Reading a minibinder's interface with GreA, one edit at a time

Our target was the transcription elongation factor GreA from the Parcubacteria group, with this sequence: MVSQPGPQYLSKEKYQQLQEELNKLVTITIPLIAKRIDDAKQMGDLSENAEYQTAREEMAWAQSRIKEIGYILQQAQIIEDGGLTHDVVQIGSKIIVETNGKKKEYTIVGAQEADPLTGKISNESPLGVAFLGKKGGDRIHVQVPAGNLEYTIVGIE

Our starting design was a minibinder of 66 residues: SSEELKELKDLYQEIIKLIDKLDDGGDAKELIKAIKKFRDANDKLAKKGGEDPNDVFNKILELARQ

Co-folded model of the target and the binder:
Amino acid sequence: MVSQPGPQYLSKEKYQQLQEELNKLVTITIPLIAKRIDDAKQMGDLSENAEYQTAREEMAWAQSRIKEIGYILQQAQIIEDGGLTHDVVQIGSKIIVETNGKKKEYTIVGAQEADPLTGKISNESPLGVAFLGKKGGDRIHVQVPAGNLEYTIVGIE
Amino acid sequence: SSEELKELKDLYQEIIKLIDKLDDGGDAKELIKAIKKFRDANDKLAKKGGEDPNDVFNKILELARQ
Repeated sequence: MVSQPGPQYLSKEKYQQLQEELNKLVTITIPLIAKRIDDAKQMGDLSENAEYQTAREEMAWAQSRIKEIGYILQQAQIIEDGGLTHDVVQIGSKIIVETNGKKKEYTIVGAQEADPLTGKISNESPLGVAFLGKKGGDRIHVQVPAGNLEYTIVGIE
Repeated sequence: SSEELKELKDLYQEIIKLIDKLDDGGDAKELIKAIKKFRDANDKLAKKGGEDPNDVFNKILELARQ
């Protein structure tokens, strides 16, 4: 499935982490790599191409990461507790569901913060999409690679 | 001030252009110099306003995204 470009939902903490990474890339990492490129060029002997090639590869990575972070931050919408309601599942909601007689806790997050092992499911995943907009008491059927799953929303915290 | 932030935003955008031009034979020394100028100006503005340099940089990033 190809997801459409759209808002990047982030916690305030993740947003700040990305800003800090971008700052470090531009003000520290890039100048260090640029100096390595310049030093390698001044050697003149083709036998030193490995050092030059390594520095060029690192610069390309840094350039790509800078553009990626810039895009994420440009599309960012920060999820904070103060805007959440308990009436309907929203991005940022913490929900309690029941499946196969067992209760599970999920938090709906943006794709950049998804972590299935801790119950943080992406708003873009099949499960996340299925839960968004639902209310306590709703039954939900989700088609996943492992088969058809049934959940009942017990509550929205 | 707003004018000083706009000047830093413009310098940041110039730095991004210089980074992109390195593949086209751009001058690494010019890039390094521009980044040093940016850091010095950012630190000066932060000190003047009693702010963390990182907070000033974040404001510049927000302006650059508009």

The site lay on the target's helices. It combined nonpolar residues, including V26, I30, A34 and M59, with polar and charged ones such as N23, D38, Q63 and K67, and the binder addressed it with three helices of its own. Every structure and binding effect here, however plausible, was computed rather than measured. A script chose the edits, and each candidate was compared with the baseline, meaning the best design up to that point.

We begin in the binder's second helix with K29→G. The lysine had rested against the target's D38. Of the two, the baseline and the glycine variant, the better predicted binder was the baseline. Glycine made no lasting contact with the target. Removing a positive side chain beside an acidic residue probably cost some attraction, and glycine also tends to loosen a helix.

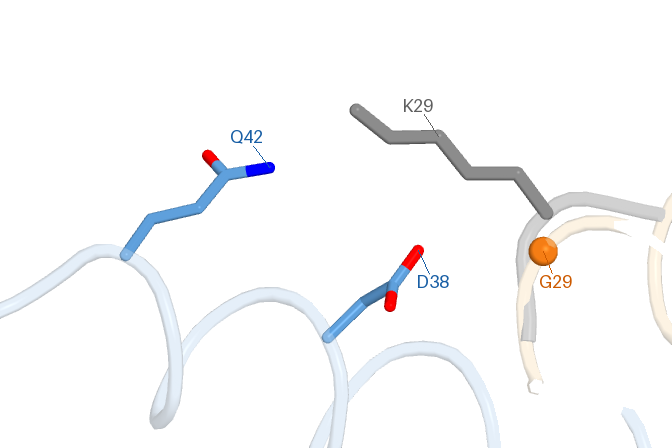
K29→G beside the target's D38 and Q42, with the old side chain in gray, the new one in orange and target residues in blue. Only one of the repeated predictions is pictured each time, with dashes for its possible hydrogen bonds; the text counts only contacts that most of the models share.

Next door, A28→G removed the methyl group that sat against the target's A34. This variant was predicted to bind the target worse. Glycine only grazed the target's A34 and D38. Even a methyl group can fill useful space, and the likely cost was a looser fit together with a more flexible backbone.

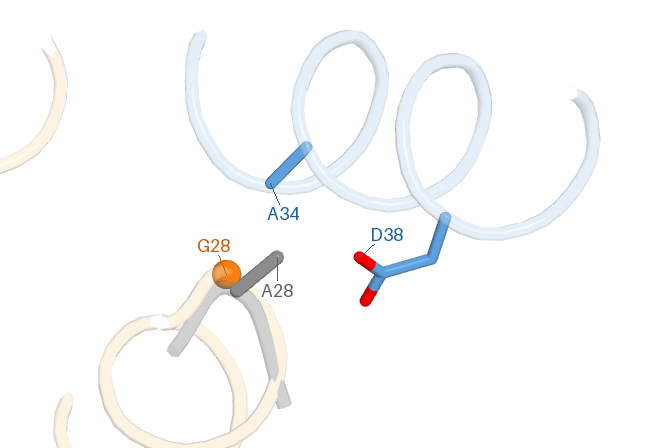
A28→G, shown with the target's A34 and D38.

In the first helix, I19→Q replaced an isoleucine that lay against the target's I30 and Q63 and shared a backbone hydrogen bond with Q63. Introducing this edit sharply decreased the predicted affinity. The binder could no longer be placed on the target with confidence, so we had no new contacts to read. Plausibly, a polar amide was a poor substitute for hydrocarbon beside the target's I30.

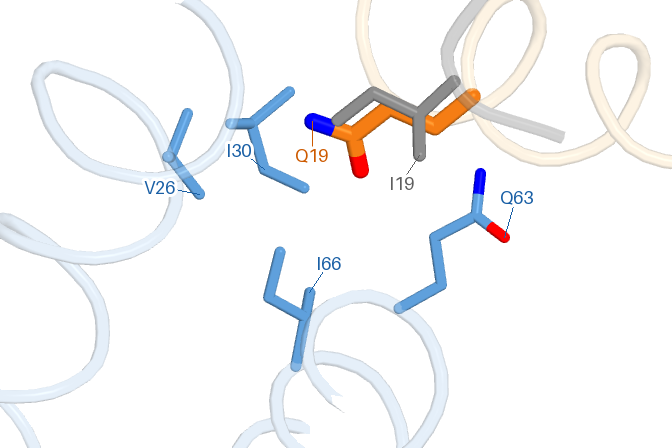
I19→Q among the target's V26, I30, Q63 and I66.

A28→P returned to the alanine that touched the target's A34, at the start of the binder's second helix. The prediction for this edit: a better binder. Proline kept A34 and reached the target's I37 and D38 as well. Elsewhere, the binder's F38 lost touch with the target's T27, and the binder's D27 came near the like-charged D38 of the target. The ring's extra nonpolar surface probably outweighed those costs, and proline's rigidity is often welcome in a helix's first turn. P28 was carried into the baseline.

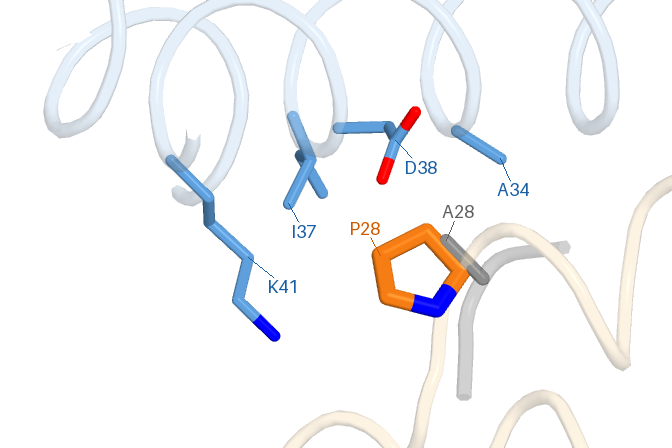
A28→P, shown with the target's A34, I37, D38 and K41.

P53→D changed a proline at the start of the third helix that had no consistent contact with the target. Between this candidate and the baseline, the predictions favored the baseline by a wide margin. The aspartate brushed the target's N23, and the binder's F57 gained contact with the target's L22. Those contacts did not explain the loss. The proline may have mattered for holding the binder's own shape.

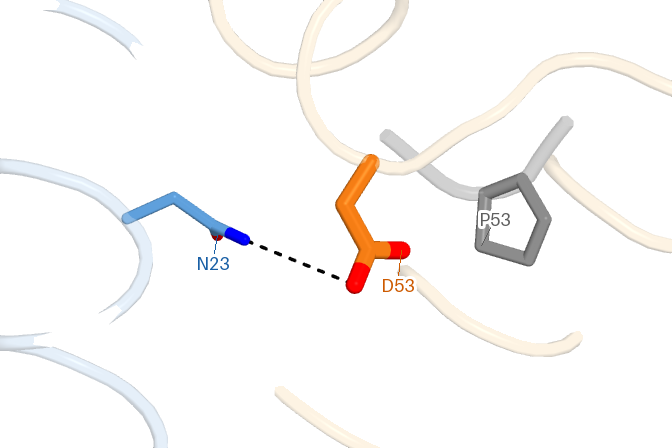
P53→D near the target's N23.

Back in the first helix, Y12→W enlarged the aromatic side chain that leaned on the target's V26. The tryptophan variant was expected to bind far worse. It still touched V26, so the contacts offered no explanation. The larger double ring may have fitted awkwardly, or tyrosine's hydroxyl may have been missed.

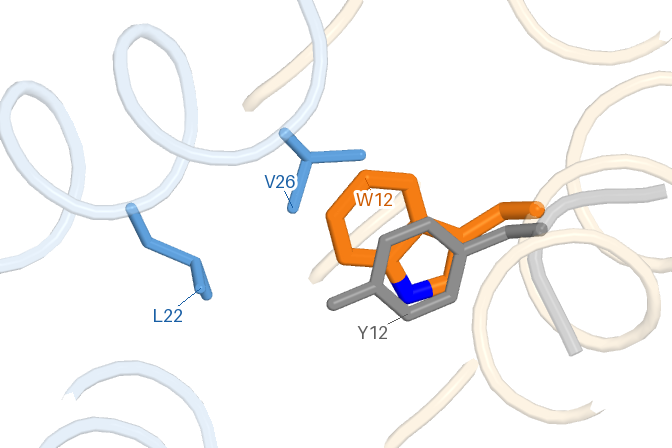
Y12→W, shown with the target's L22 and V26.

K29→E reversed the charge of a lysine that, in this baseline, both touched the target's D38 and formed a salt bridge with it. The edit lowered the computed affinity. Glutamate put a negative charge close to D38, so an attraction had presumably become a repulsion.

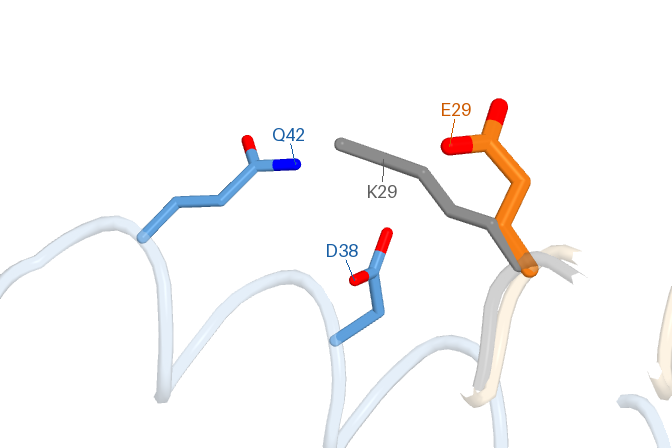
K29→E beside the target's D38 and Q42.

D20→S, in the first helix, replaced the aspartate that formed a salt bridge with the target's K67. The modelled result: essentially no change in binding. Serine lost the bridge and only skimmed the target's Q63. This charge pair apparently contributed little, as often happens when water competes for both partners. The baseline kept D20.

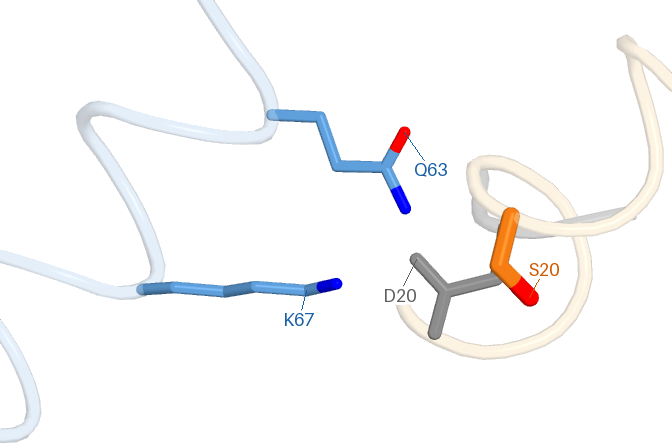
D20→S, shown with the target's Q63 and K67.

K29→Y put an aromatic ring in place of the lysine paired with the target's D38. Of the two designs, the baseline was predicted to be the better binder. Tyrosine made only glancing contact with D38, and the salt bridge was gone. With glycine and glutamate also falling short, the missing positive charge looked like the common cause, and bulk did not make up for it.

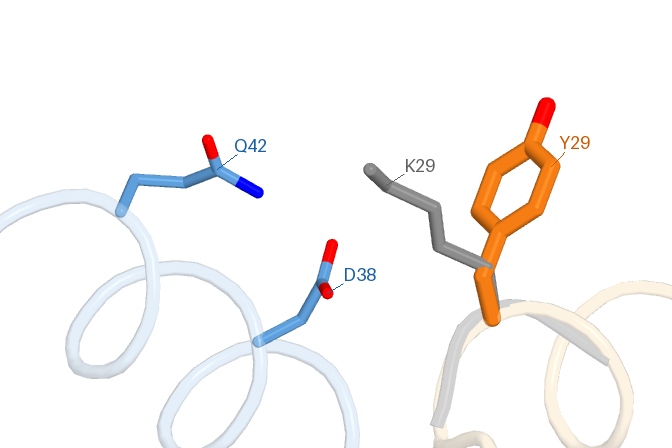
K29→Y beside the target's D38 and Q42.

A turn farther along that helix, I32→M exchanged the isoleucine lying against the target's A34 and K35 for an unbranched side chain. The variant was predicted to bind about as well. Methionine met the same residues, suggesting that either nonpolar shape could cover this patch. I32 stayed.

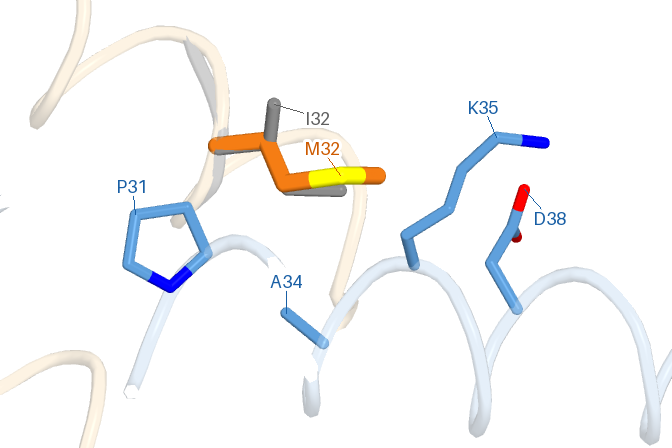
I32→M among the target's P31, A34, K35 and D38.

L22→M came near the end of the binder's first helix, where leucine touched the target's M59 and shared a backbone hydrogen bond with the target's R56. Introducing methionine increased the predicted affinity. It kept both interactions and also reached the target's I37. The binder's D23 lost its salt bridge with R56, while the binder's D27 no longer sat close to the target's D38. The longer, flexible side chain probably covered the nonpolar surface more fully, and easing that repulsion may have helped. M22 joined P28 in the baseline.

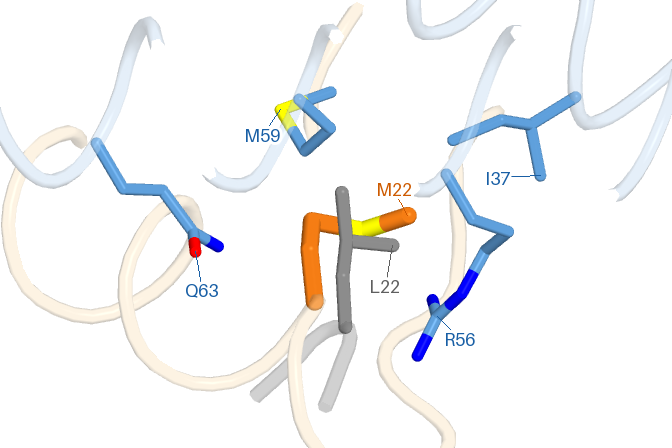
L22→M, shown with the target's I37, R56, M59 and Q63.

M22→W then placed a much larger group where methionine spanned the target's I37 and M59. The predicted outcome: binding about the same. Tryptophan kept both contacts, and the backbone hydrogen bond moved from the target's R56 to Q63. The binder's D24 formed a salt bridge with R56, and its I19 shifted from the target's Q63 toward I66, but its R65 lost a hydrogen bond to the target's Y15 and contact with L73. Gains and losses seem to have cancelled, and M22 remained.

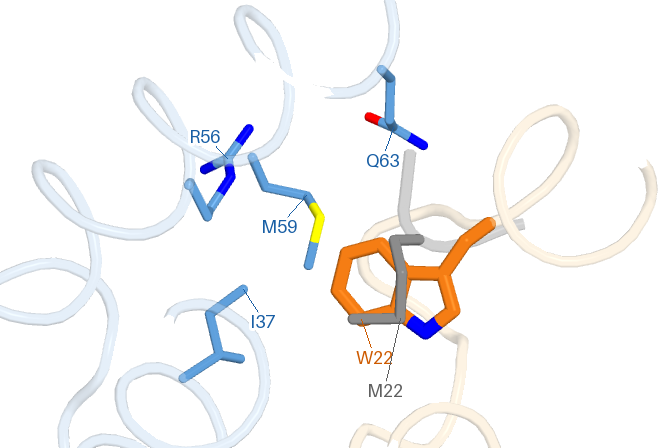
M22→W among the target's I37, R56, M59 and Q63.

K29→R revisited the lysine, which in this baseline touched the target's D38 without a salt bridge. Neither design emerged as the better predicted binder. Arginine kept the contact and did form a bridge. Taken with the other edits here, this suggested that having a positive side chain near D38 mattered more than the exact pairing. Lysine was retained.

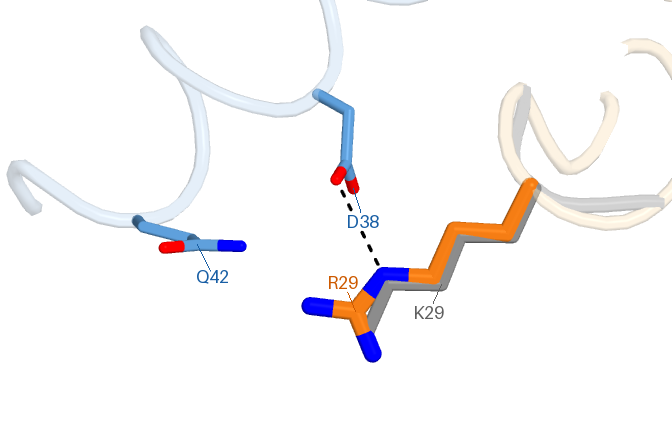
K29→R beside the target's D38 and Q42.

In the third helix, N54→T shortened the side chain that hydrogen-bonded to the target's N23. The threonine variant bound about as well in the predictions. It lost the bond and scarcely reached N23, while the binder's I35 and F57 gained contacts with the target's T27 and L22, respectively. Either the hydrogen bond was worth little or the new packing offset its loss. The baseline was unchanged.

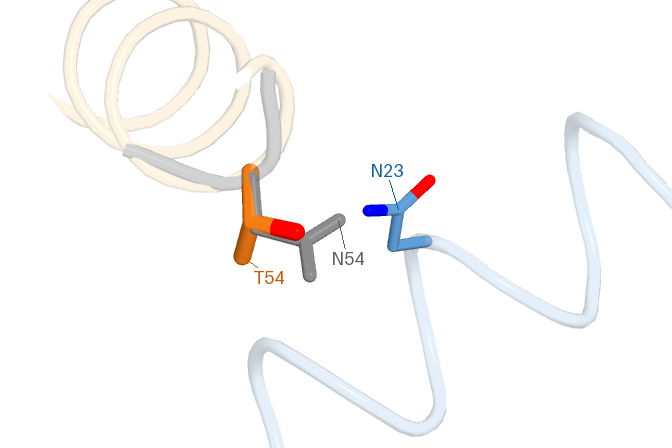
N54→T near the target's N23.

E62→H, later in the same helix, replaced a glutamate that only brushed the target's Y15. This edit left the computed affinity about where it had been. Histidine had no persistent contact with the target, consistent with a position at the fringe of the interface. E62 was kept.

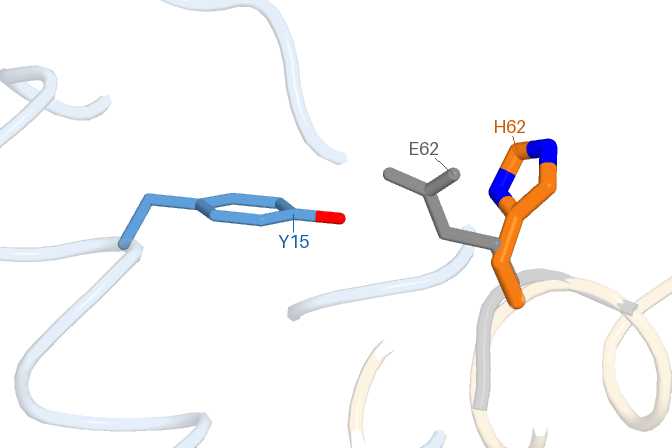
E62→H near the target's Y15.

I19→N brought us back to the isoleucine against the target's I30 and Q63. The prediction: a worse binder. Asparagine kept the contact and backbone hydrogen bond with Q63 but lost I30. The binder's M22 also gave up the target's M59 and its bond with R56, and the binder's D27 again approached the target's D38. As with glutamine, a polar group probably could not replace the nonpolar packing, and here the disturbance appeared to spread to a neighbor.

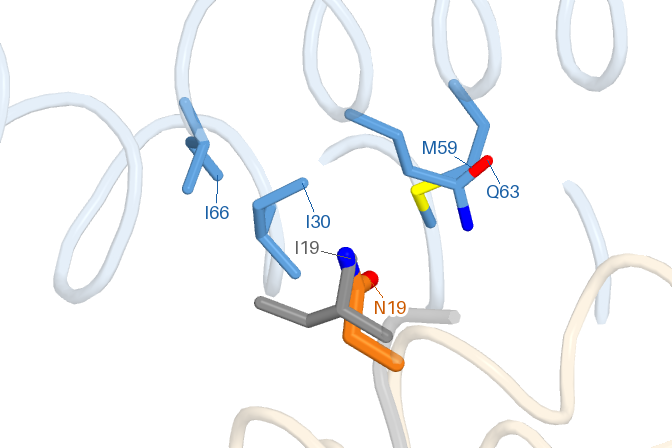
I19→N among the target's I30, M59, Q63 and I66.

G26→R added a long, charged side chain to the loop between the first two helices, where glycine made only slight contact with the target's K41. Of the pair, the baseline had the stronger predicted binding. Arginine, too, merely grazed K41. The binder's K29 regained its salt bridge and its I35 touched the target's T27, but its D27 neared the target's D38 and its R65 lost the target's L73 and Q74. Perhaps the loop needed glycine's backbone freedom, and changing it shifted the whole binder.

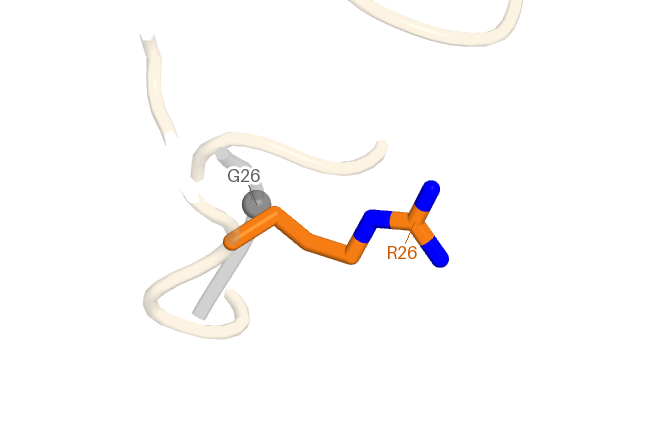
A close-up of G26→R, with no target residue near enough to be drawn.

L61→M, in the third helix, replaced a leucine nestled against the target's Q19 and L22. The variant was expected to bind about as well. Methionine held on to the target's L22 but not Q19, and the hydrogen bond to the target's Q63 passed from the binder's I19 to its D20. Keeping nonpolar contact with the target's L22 was apparently enough. L61 stayed.

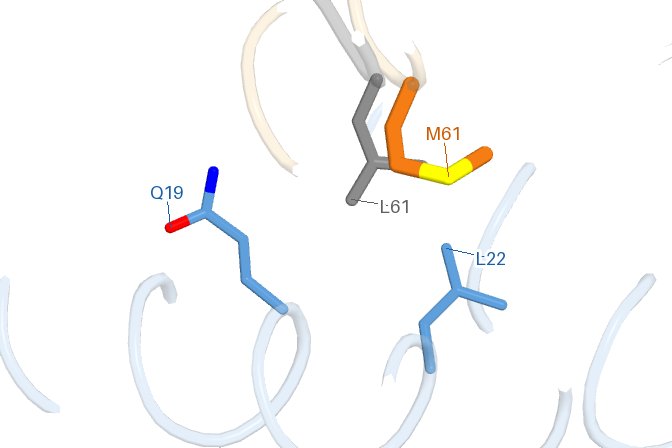
L61→M, shown with the target's Q19 and L22.

The best design overall thus carried A28→P and L22→M. It was predicted to bind far better than the starting design, with a confidently modelled interface, and this was its sequence: SSEELKELKDLYQEIIKLIDKMDDGGDPKELIKAIKKFRDANDKLAKKGGEDPNDVFNKILELARQ

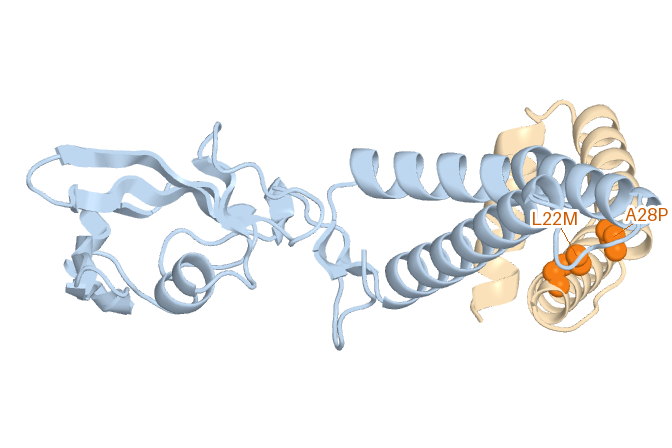
The whole final complex, with the target in pale blue, the binder in pale orange and the side chains changed by A28→P and L22→M as orange spheres.

So what did this target want? The predictions favored nonpolar coverage of its helical face. That meant isoleucine at binder position 19 against the target's I30, methionine or tryptophan at 22 reaching the target's I37 and M59, and proline at 28 against the target's A34. They favored tyrosine over tryptophan at 12, beside the target's V26, and lysine or arginine at 29, facing the target's D38. Binder positions 32 and 61 accepted methionine as readily as their branched nonpolar residues, while the polar positions 20, 54 and 62 each tolerated the substitution tried. The binder's L31, I35, F38, R39, F57, N58 and R65 also met the target, but were never edited.

The predictions argued against polar amides at binder position 19, glycine at 28, and neutral or acidic residues at 29. They also favored leaving the binder's G26 and P53 alone, probably because a residue that hardly meets the target can still hold the rest of the interface in place.